Editing a nanobody against a Polynucleobacter winged helix-turn-helix protein

The starting design was a nanobody of 124 residues, seated against a largely helical face of a winged helix-turn-helix domain-containing protein from an unclassified Polynucleobacter. Every structure here was modelled, and every verdict on binding was predicted from those models rather than measured.

The target sequence: MMQYLSVFEALGNQTRLNAFNFIYRSGQNGARPKDIIEQYGLDSGTLDFHLKKLMAVNLITLRKGGTKGRYFPNQDLPKGLNQLFAEELLPH

The starting nanobody: QVQLQQSGGGLVQAGGSLRLSCAASGRTSSIVLMGWFRQAPGKEREFVGGIWWADGRTTYADSVRGRFTISRDDAKATVYLQMNSLKPEDTAVYYCATLEYDRRGGTLSLDVIWGQGTQVTVSS

Co-folded model of the target and the binder:
């Protein structure tokens, strides 16, 4: 089971939140680090630090397709959030 | 949307106590999780603790465990941070926060809604 308060802690940094949302908007296509860097004006070392923190709490995964890696949403996150956000209380 | 209004805070001597409040307004029925963060001068904002709205479960950062307590008043949509045995190291701006969840267009998007911050100063 995902530890939701650890997730809250991880998302409490604006740079990590921005990266999280960018990756989740990318969905099945995944997100390349260079696109996130360009969007938010980050250096690669800073972004790498934050992406590792997001992976440590299981919010994102890294897949290496061919020569370049892409970061993807965790497929199970919506299920965990549904348990927290009682489905009848969330707008859909 | 949810808005968070903080109150409490101030100057207190080491060993003393303070209680911070964070009142939510707007779409408060969507609150699932509320938490407290703090930011000392020149440092990154750090997590202090959080509370599940539905069942009242809490968690705390190691640095405050046993000294700080989070509680809630569901009827007032308000979360509290009771700070006891305060130390000079607890001096910071304290922020309450909640998660806002959006599935617009079938894509999950999270945002953190922040209170305005309140200064806590602990003198030796």
């Amino acid at each position: 089971m995902m530890q939701y308060l650890s997730v809250f802690e991880a998302l409490g940094n604006q740079t990590r939140l921005n990266a999280f949302n960018f990756i989740y908007r990318s969905g099945q296509n995944g997100a390349r680090p260079k696109d996130i860097i360009e969007q938010y004006g980050l250096d690669s070392g800073t972004l790498d630090f934050h992406l590792k923190k997001l992976m440590a709490v299981n919010l994102i995964t890294l897949r290496k397709g061919g020569t370049k890696g892409r970061y993807f949403p965790n497929q199970d996150l919506p299920k965990g959030l549904n348990q927290l956000f009682a489905e009848e209380l969330l707008p859909h | 949307q949810v808005q968070l209004q903080q109150s409490g805070g101030g100057l207190v001597q080491a060993g003393g106590s303070l209680r911070l409040s964070c009142a939510a307004s707007g779409r408060t029925s969507s609150i699932v999780l509320m938490g407290w963060f703090r930011q000392a001068p020149g440092k990154e904002r750090e997590f202090v603790g959080g509370i599940w709205w539905a069942d009242g479960r809490t968690t705390y950062a190691d640095s405050v465990r046993g000294r700080f307590t989070i509680s809630r008043d569901d009827a007032k949509a308000t979360v509290y941070l009771q700070m006891n045995s305060l130390k000079p190291e607890d001096t910071a701006v304290y922020y309450c926060a909640t998660l806002e969840y959006d599935r617009r267009g079938g894509t999950l998007s999270l945002d953190v809604i922040w209170g305005q911050g309140t200064q806590v100063t602990v003198s030796s």

Numbering runs sequentially along each chain, without an antibody scheme. The nanobody's L33 in CDR1, F37 in the framework and L99 in CDR3 gathered around target F8, while its V32 and W52 met target L84. Further along CDR3, T107 lay against target R25, L110 against target F20, and V112 against target L11 and L17.

1. The first round tried L33F+L99Y+V112I, and the variant's predicted affinity sank below that of the starting design. The original side chains had touched target L5, F8, L11 and L17, but the variant could not be placed reliably. Two new rings beside target F8 may have crowded it, although no single edit could be blamed.

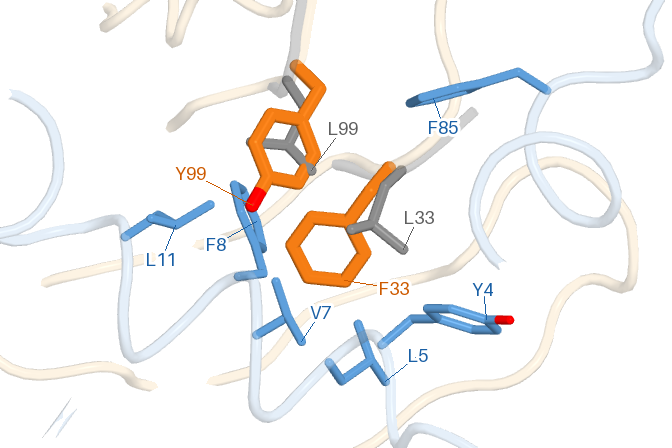
L99Y and L33F are laid onto the earlier pose near target F8, L11 and F85, with old side chains gray, new ones orange and target residues blue. Throughout, dashed lines are the polar contacts of just the one model drawn; some don't hold up in repeat predictions, and the text doesn't count them.

2. Next came T107L in CDR3, which was predicted to bind more readily than the starting design and became the current lead. Both threonine and leucine rested against target R25, and the pose shifted. Leucine plausibly made a better partner for the hydrocarbon stretch of that arginine's side chain.

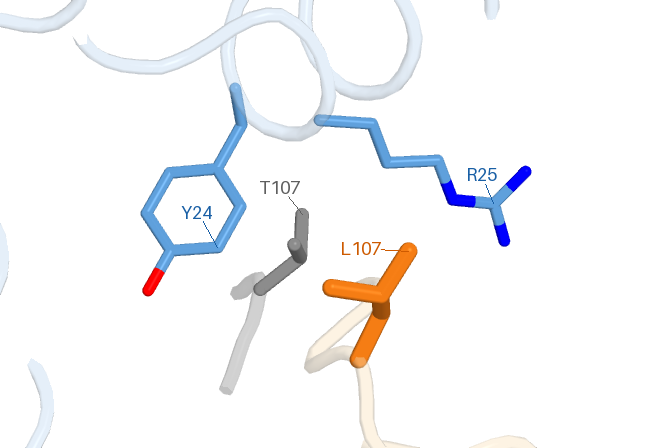
T107L is shown beside target Y24 and R25.

3. Once G50I+A97R+Y101H was in the sequence, computed affinity was far lower. In the current lead, G50 had grazed target L5, A97 had sat against target F8, and Y101 had met target F85 and E87. No dependable pose emerged. A long, charged arginine beside F8 was a reasonable suspect, but it was never tested alone.

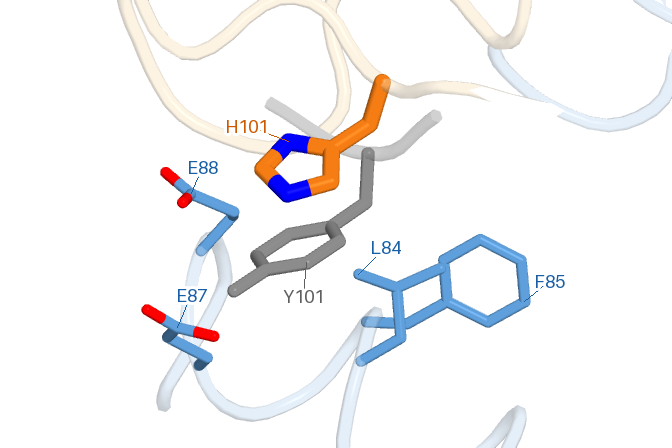
Y101H is shown with target L84, F85, E87 and E88.

4. Predicted binding after T98I was far worse than that of the current lead. This threonine, at the base of CDR3, had only brushed target F8, and the variant found no convincing placement. So slight a contact did not explain the loss; perhaps the threonine helped set the shape of the loop.

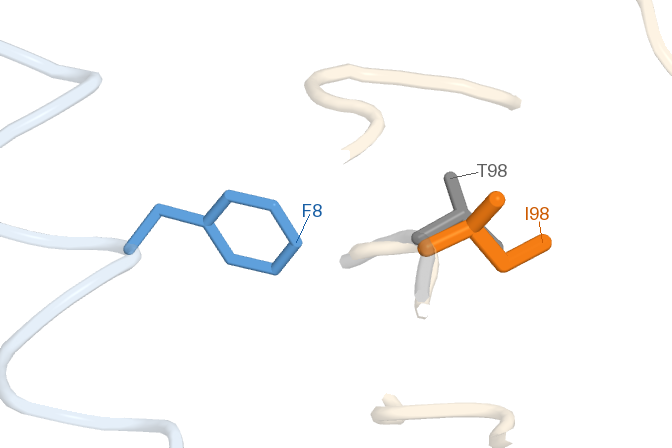
T98I is laid onto the earlier pose beside target F8.

5. Following S109V in CDR3, the modelled complex showed impaired binding. The serine had made a hydrogen bond to target R25, whereas valine kept no consistent contact with the target. Valine has no hydroxyl, so the lost polar link was the likeliest cause.

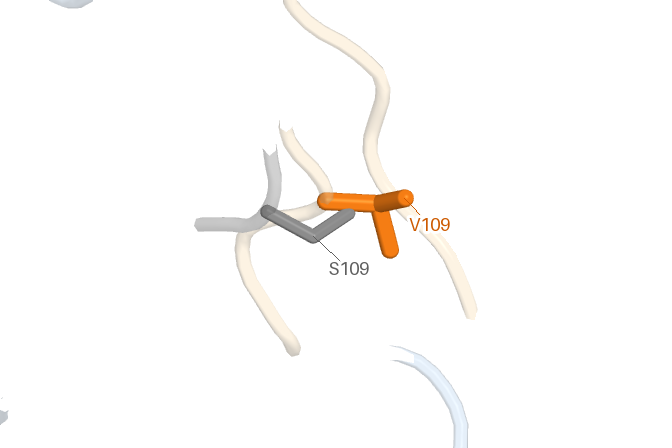
S109V is shown with the old binder laid onto the new pose and no target residue near enough to draw.

6. The V32M+L99T+Y101F variant's predicted affinity fell far below the current lead's. All three original residues had leaned on target F85, with V32 also reaching target L84, L99 target F8, and Y101 target E87. The variant's pose was uncertain. Disturbing this mostly hydrophobic patch from several sides may have cost the fit.

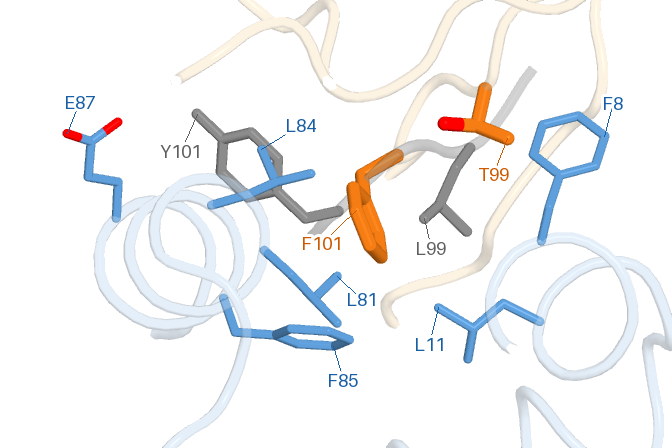
Y101F and L99T are shown among target residues including F8, L84, F85 and E87.

7. With D102Q+V112L, both in CDR3, the nanobody was predicted to bind far more readily, and this became the current lead, with T107L retained. Position 102 made no lasting target contact before or after. V112 had by now only skimmed target F8, L11 and L17, whereas leucine settled against target G12 and N13. Glycine leaves a helix surface open, which may have suited leucine's longer reach. The pose also moved: the binder's F47 gained target F8, and its W52 traded target Y4 for V7 and G80, while F37 lost target E9 and T59 lost target L5. The contacts pointed toward V112L, but the edits were never separated.

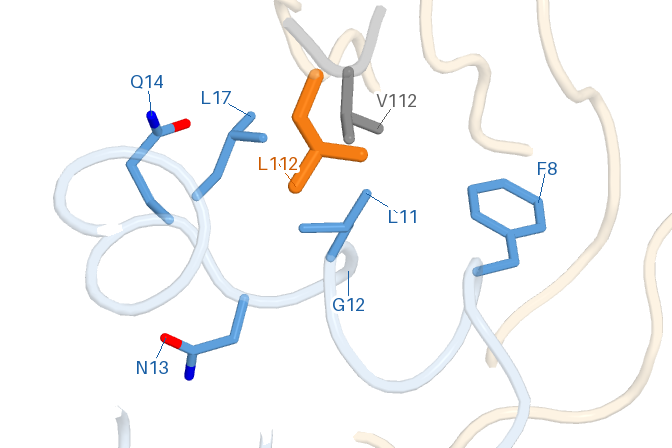
V112L is shown with target F8, L11, G12, N13, Q14 and L17.

8. With Y101V+L108I+L110Y in place, expected affinity was much lower. Binder positions 101 and 108 both left target L84 for L89, and 108 also gave up target F85. The tyrosine at 110 kept target F20 and the backbone hydrogen bond to N21, and added packing against N21 and F85. But the pose shifted, and the binder's L112 lost target N13 while its W52 lost V7 and returned to Y4. Together the edits seemed to undo part of the previous rearrangement.

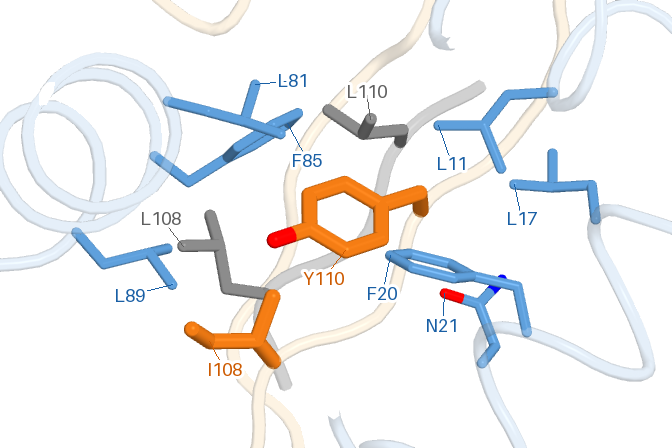
L110Y and L108I are shown among target residues including F20, N21, F85 and L89.

9. After L99G alone, modelled binding was far worse than the current lead's. This CDR3 leucine had lain against target F8, L11 and L17, and without it no trustworthy pose was found. Glycine probably left a hole in that hydrophobic cluster, and may also have loosened the loop.

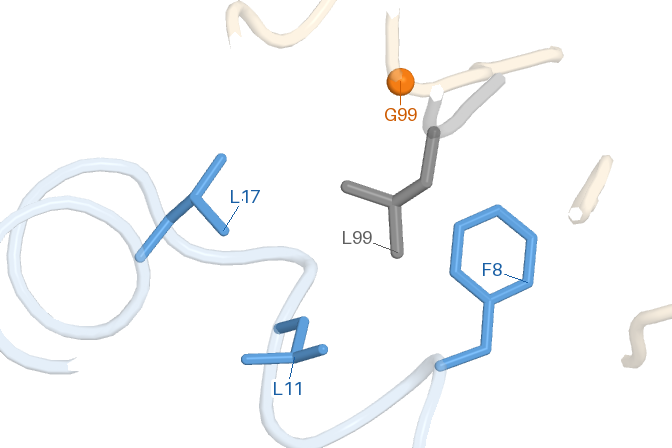
L99G is laid onto the earlier pose beside target F8, L11 and L17.

10. Following T59N+Y101F+L107V, the complex showed severely impaired binding in the prediction. In CDR2, asparagine 59 sat more fully against target S6 than threonine had. Position 101 still touched target L84, and 107 still touched target R25. These nearly unchanged contacts did not account for the drop.

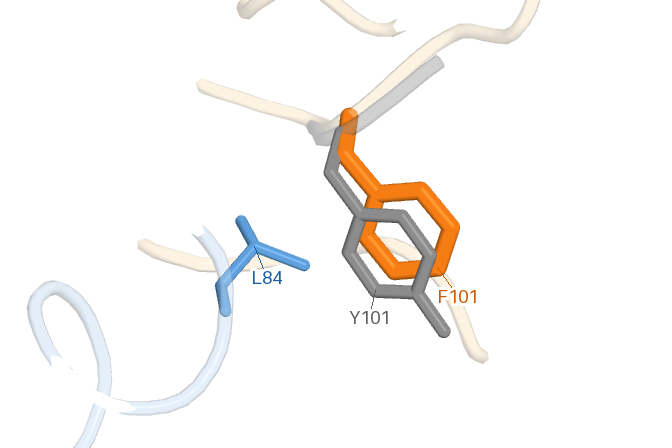
Y101F is shown beside target L84.

11. The L33I+W52Y variant's computed affinity dropped below the current lead's. Isoleucine 33 kept the contact with target F8. In CDR2, tryptophan had covered target V7, G80 and L81; tyrosine instead met Y4 and G80, with a hydrogen bond to the G80 backbone. That bond may not have repaid the loss of the broader ring, though the altered branching at 33 could also have mattered.

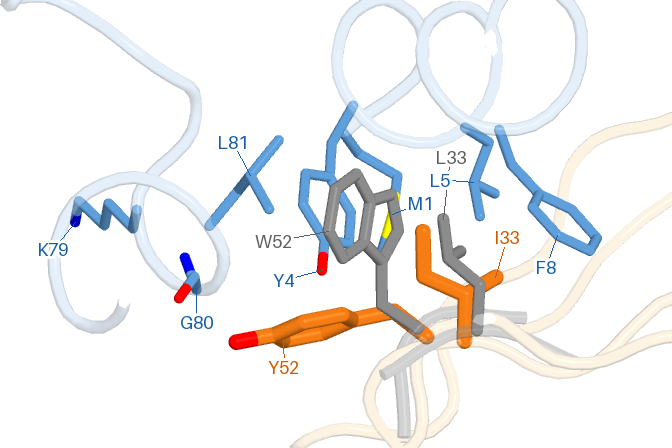
W52Y and L33I are shown among target residues including Y4, F8, G80 and L81.

12. The L112K variant was predicted to bind far less readily than the current lead. Lysine left target G12 and N13 for F8, and the whole binder moved. Its residues 33 to 35 picked up target Y4, while F37 lost target G12, F47 lost target F8, and V32 lost target L84. A charged tip was presumably hard to accommodate where leucine had sat.

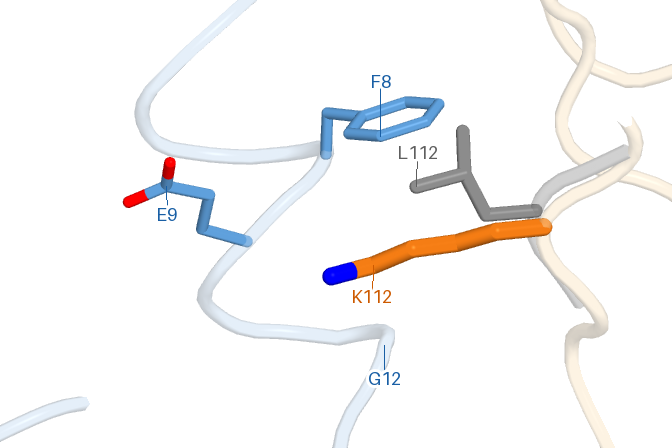
L112K is shown near target F8, E9 and G12, with the old binder laid onto the new pose.

13. Once Y101H+S109D+D111N was in CDR3, predicted affinity was higher, and all three edits were carried into the current lead. Histidine 101 stayed on target L84, and position 111 remained at the fringe of target L17. Aspartate 109 kept serine's contact with target N21 and added a salt bridge to R25. Elsewhere, the binder's F37 regained target E9, its V32 lost target L84, and its R104 formed a backbone hydrogen bond to target R25, at the price of bringing two positive charges close. The salt bridge was an attractive explanation, though not an isolated one. Y101H had also appeared in round 3, so a poor result for a group did not rule out each member.

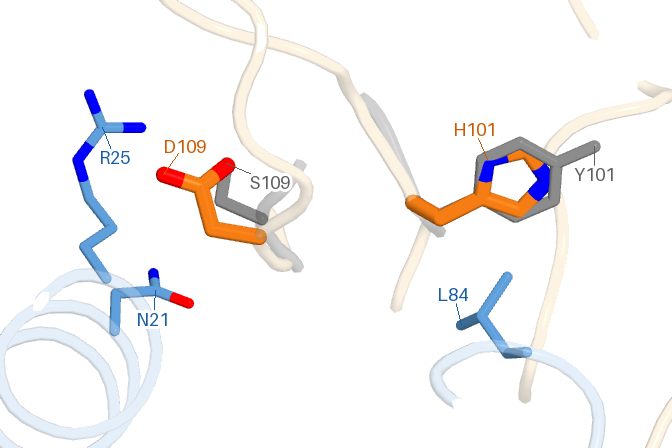
S109D and Y101H are shown with target N21, R25 and L84.

14. Predicted binding after L107I was about on par with that of the current lead, which stayed as it was. Isoleucine rested on target R25 as leucine had, although the binder's R104 lost its backbone hydrogen bond to that residue. Either isomer apparently offered enough hydrophobic surface.

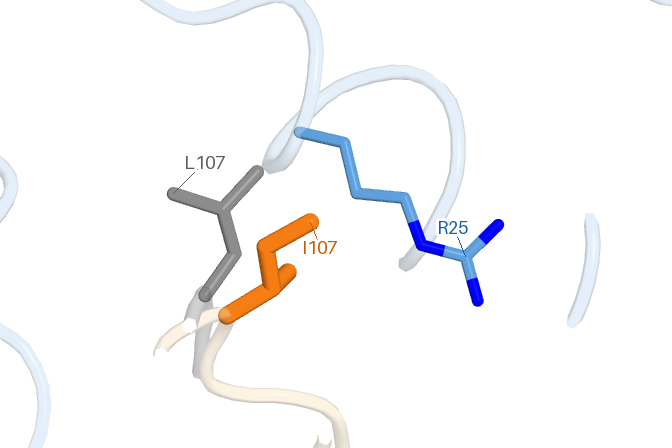
L107I is shown beside target R25.

15. Following G105E in CDR3, the modelled complex showed essentially unchanged binding, and the edit was not kept. Glycine had scarcely reached target R25, while glutamate formed a salt bridge with it, and the binder's R104 also settled against it. With D109 already pairing with that arginine, another acid may have had little to add.

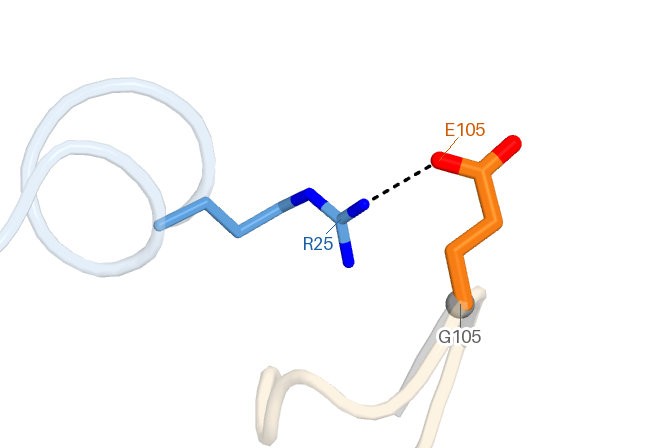
G105E is shown beside target R25.

16. The R103L+L112F variant's predicted affinity sank far below the current lead's. Leucine 103 still touched target E88 but could not make arginine's salt bridge. Phenylalanine 112 kept target G12 and exchanged N13 for F8 and L11. The pose shifted, pulling the binder's F37, F47 and W52 off target E9, F8 and V7 respectively, and bringing CDR2 onto target M1, Y4 and L5. The lost charge pair, the bulkier ring or both could have been responsible.

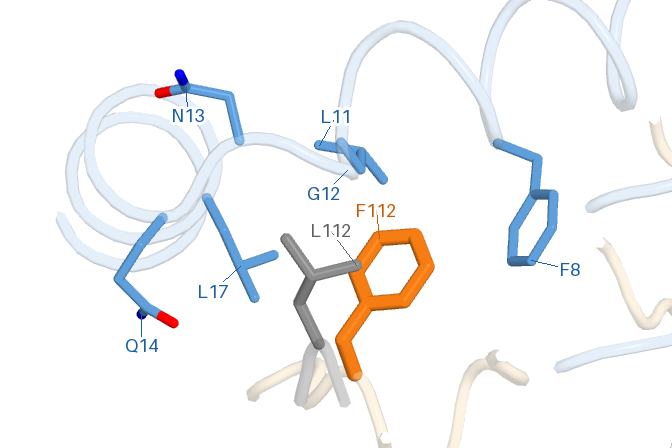
L112F is shown with target F8, L11, G12, N13, Q14 and L17.

The best design overall came from round 13. It carried Y101H+D102Q+T107L+S109D+D111N+V112L, had a confidently modelled interface, and was predicted to bind far better than the start.

Its sequence: QVQLQQSGGGLVQAGGSLRLSCAASGRTSSIVLMGWFRQAPGKEREFVGGIWWADGRTTYADSVRGRFTISRDDAKATVYLQMNSLKPEDTAVYYCATLEHQRRGGLLDLNLIWGQGTQVTVSS

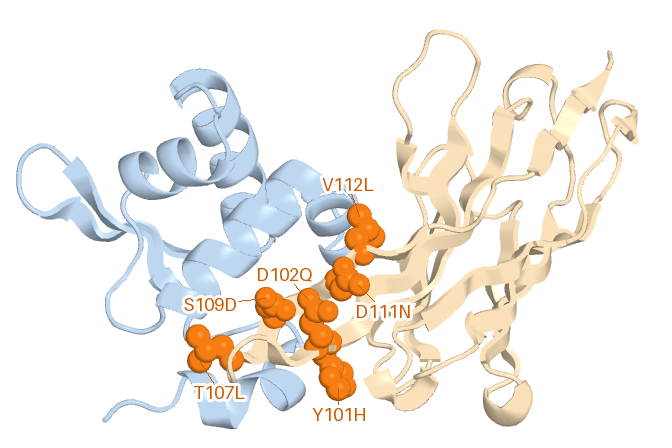
The whole final complex is shown with the target pale blue, the binder pale orange and the side chains that differ from the start as orange spheres.

So what did this target want from a binder? The predictions favored a hydrophobic core, with the binder's L33, F37, F47 and small A97 around target F8, and L99 on target L11 and L17. They favored leucine at 112 against target G12 and N13, and retained a broad tryptophan at 52 over target V7, G80 and L81. The binder's L108 and L110 covered target L84, F85 and F20, with the backbone of 110 bonded to target N21.

Around target R25, the predictions favored leucine or isoleucine at 107 and a polar partner at 109, aspartate in the best design; an extra acid at 105 brought no clear gain. That design also paired its R103 with target E88 and its D55 with target K79.

The clearest things to avoid, each predicted to weaken binding on its own, were glycine at 99, isoleucine at 98, lysine at 112 and valine at 109. Larger residues crowded around target F8, or an aromatic ring at 112, were disfavored only in company with other edits, so those warnings were less certain.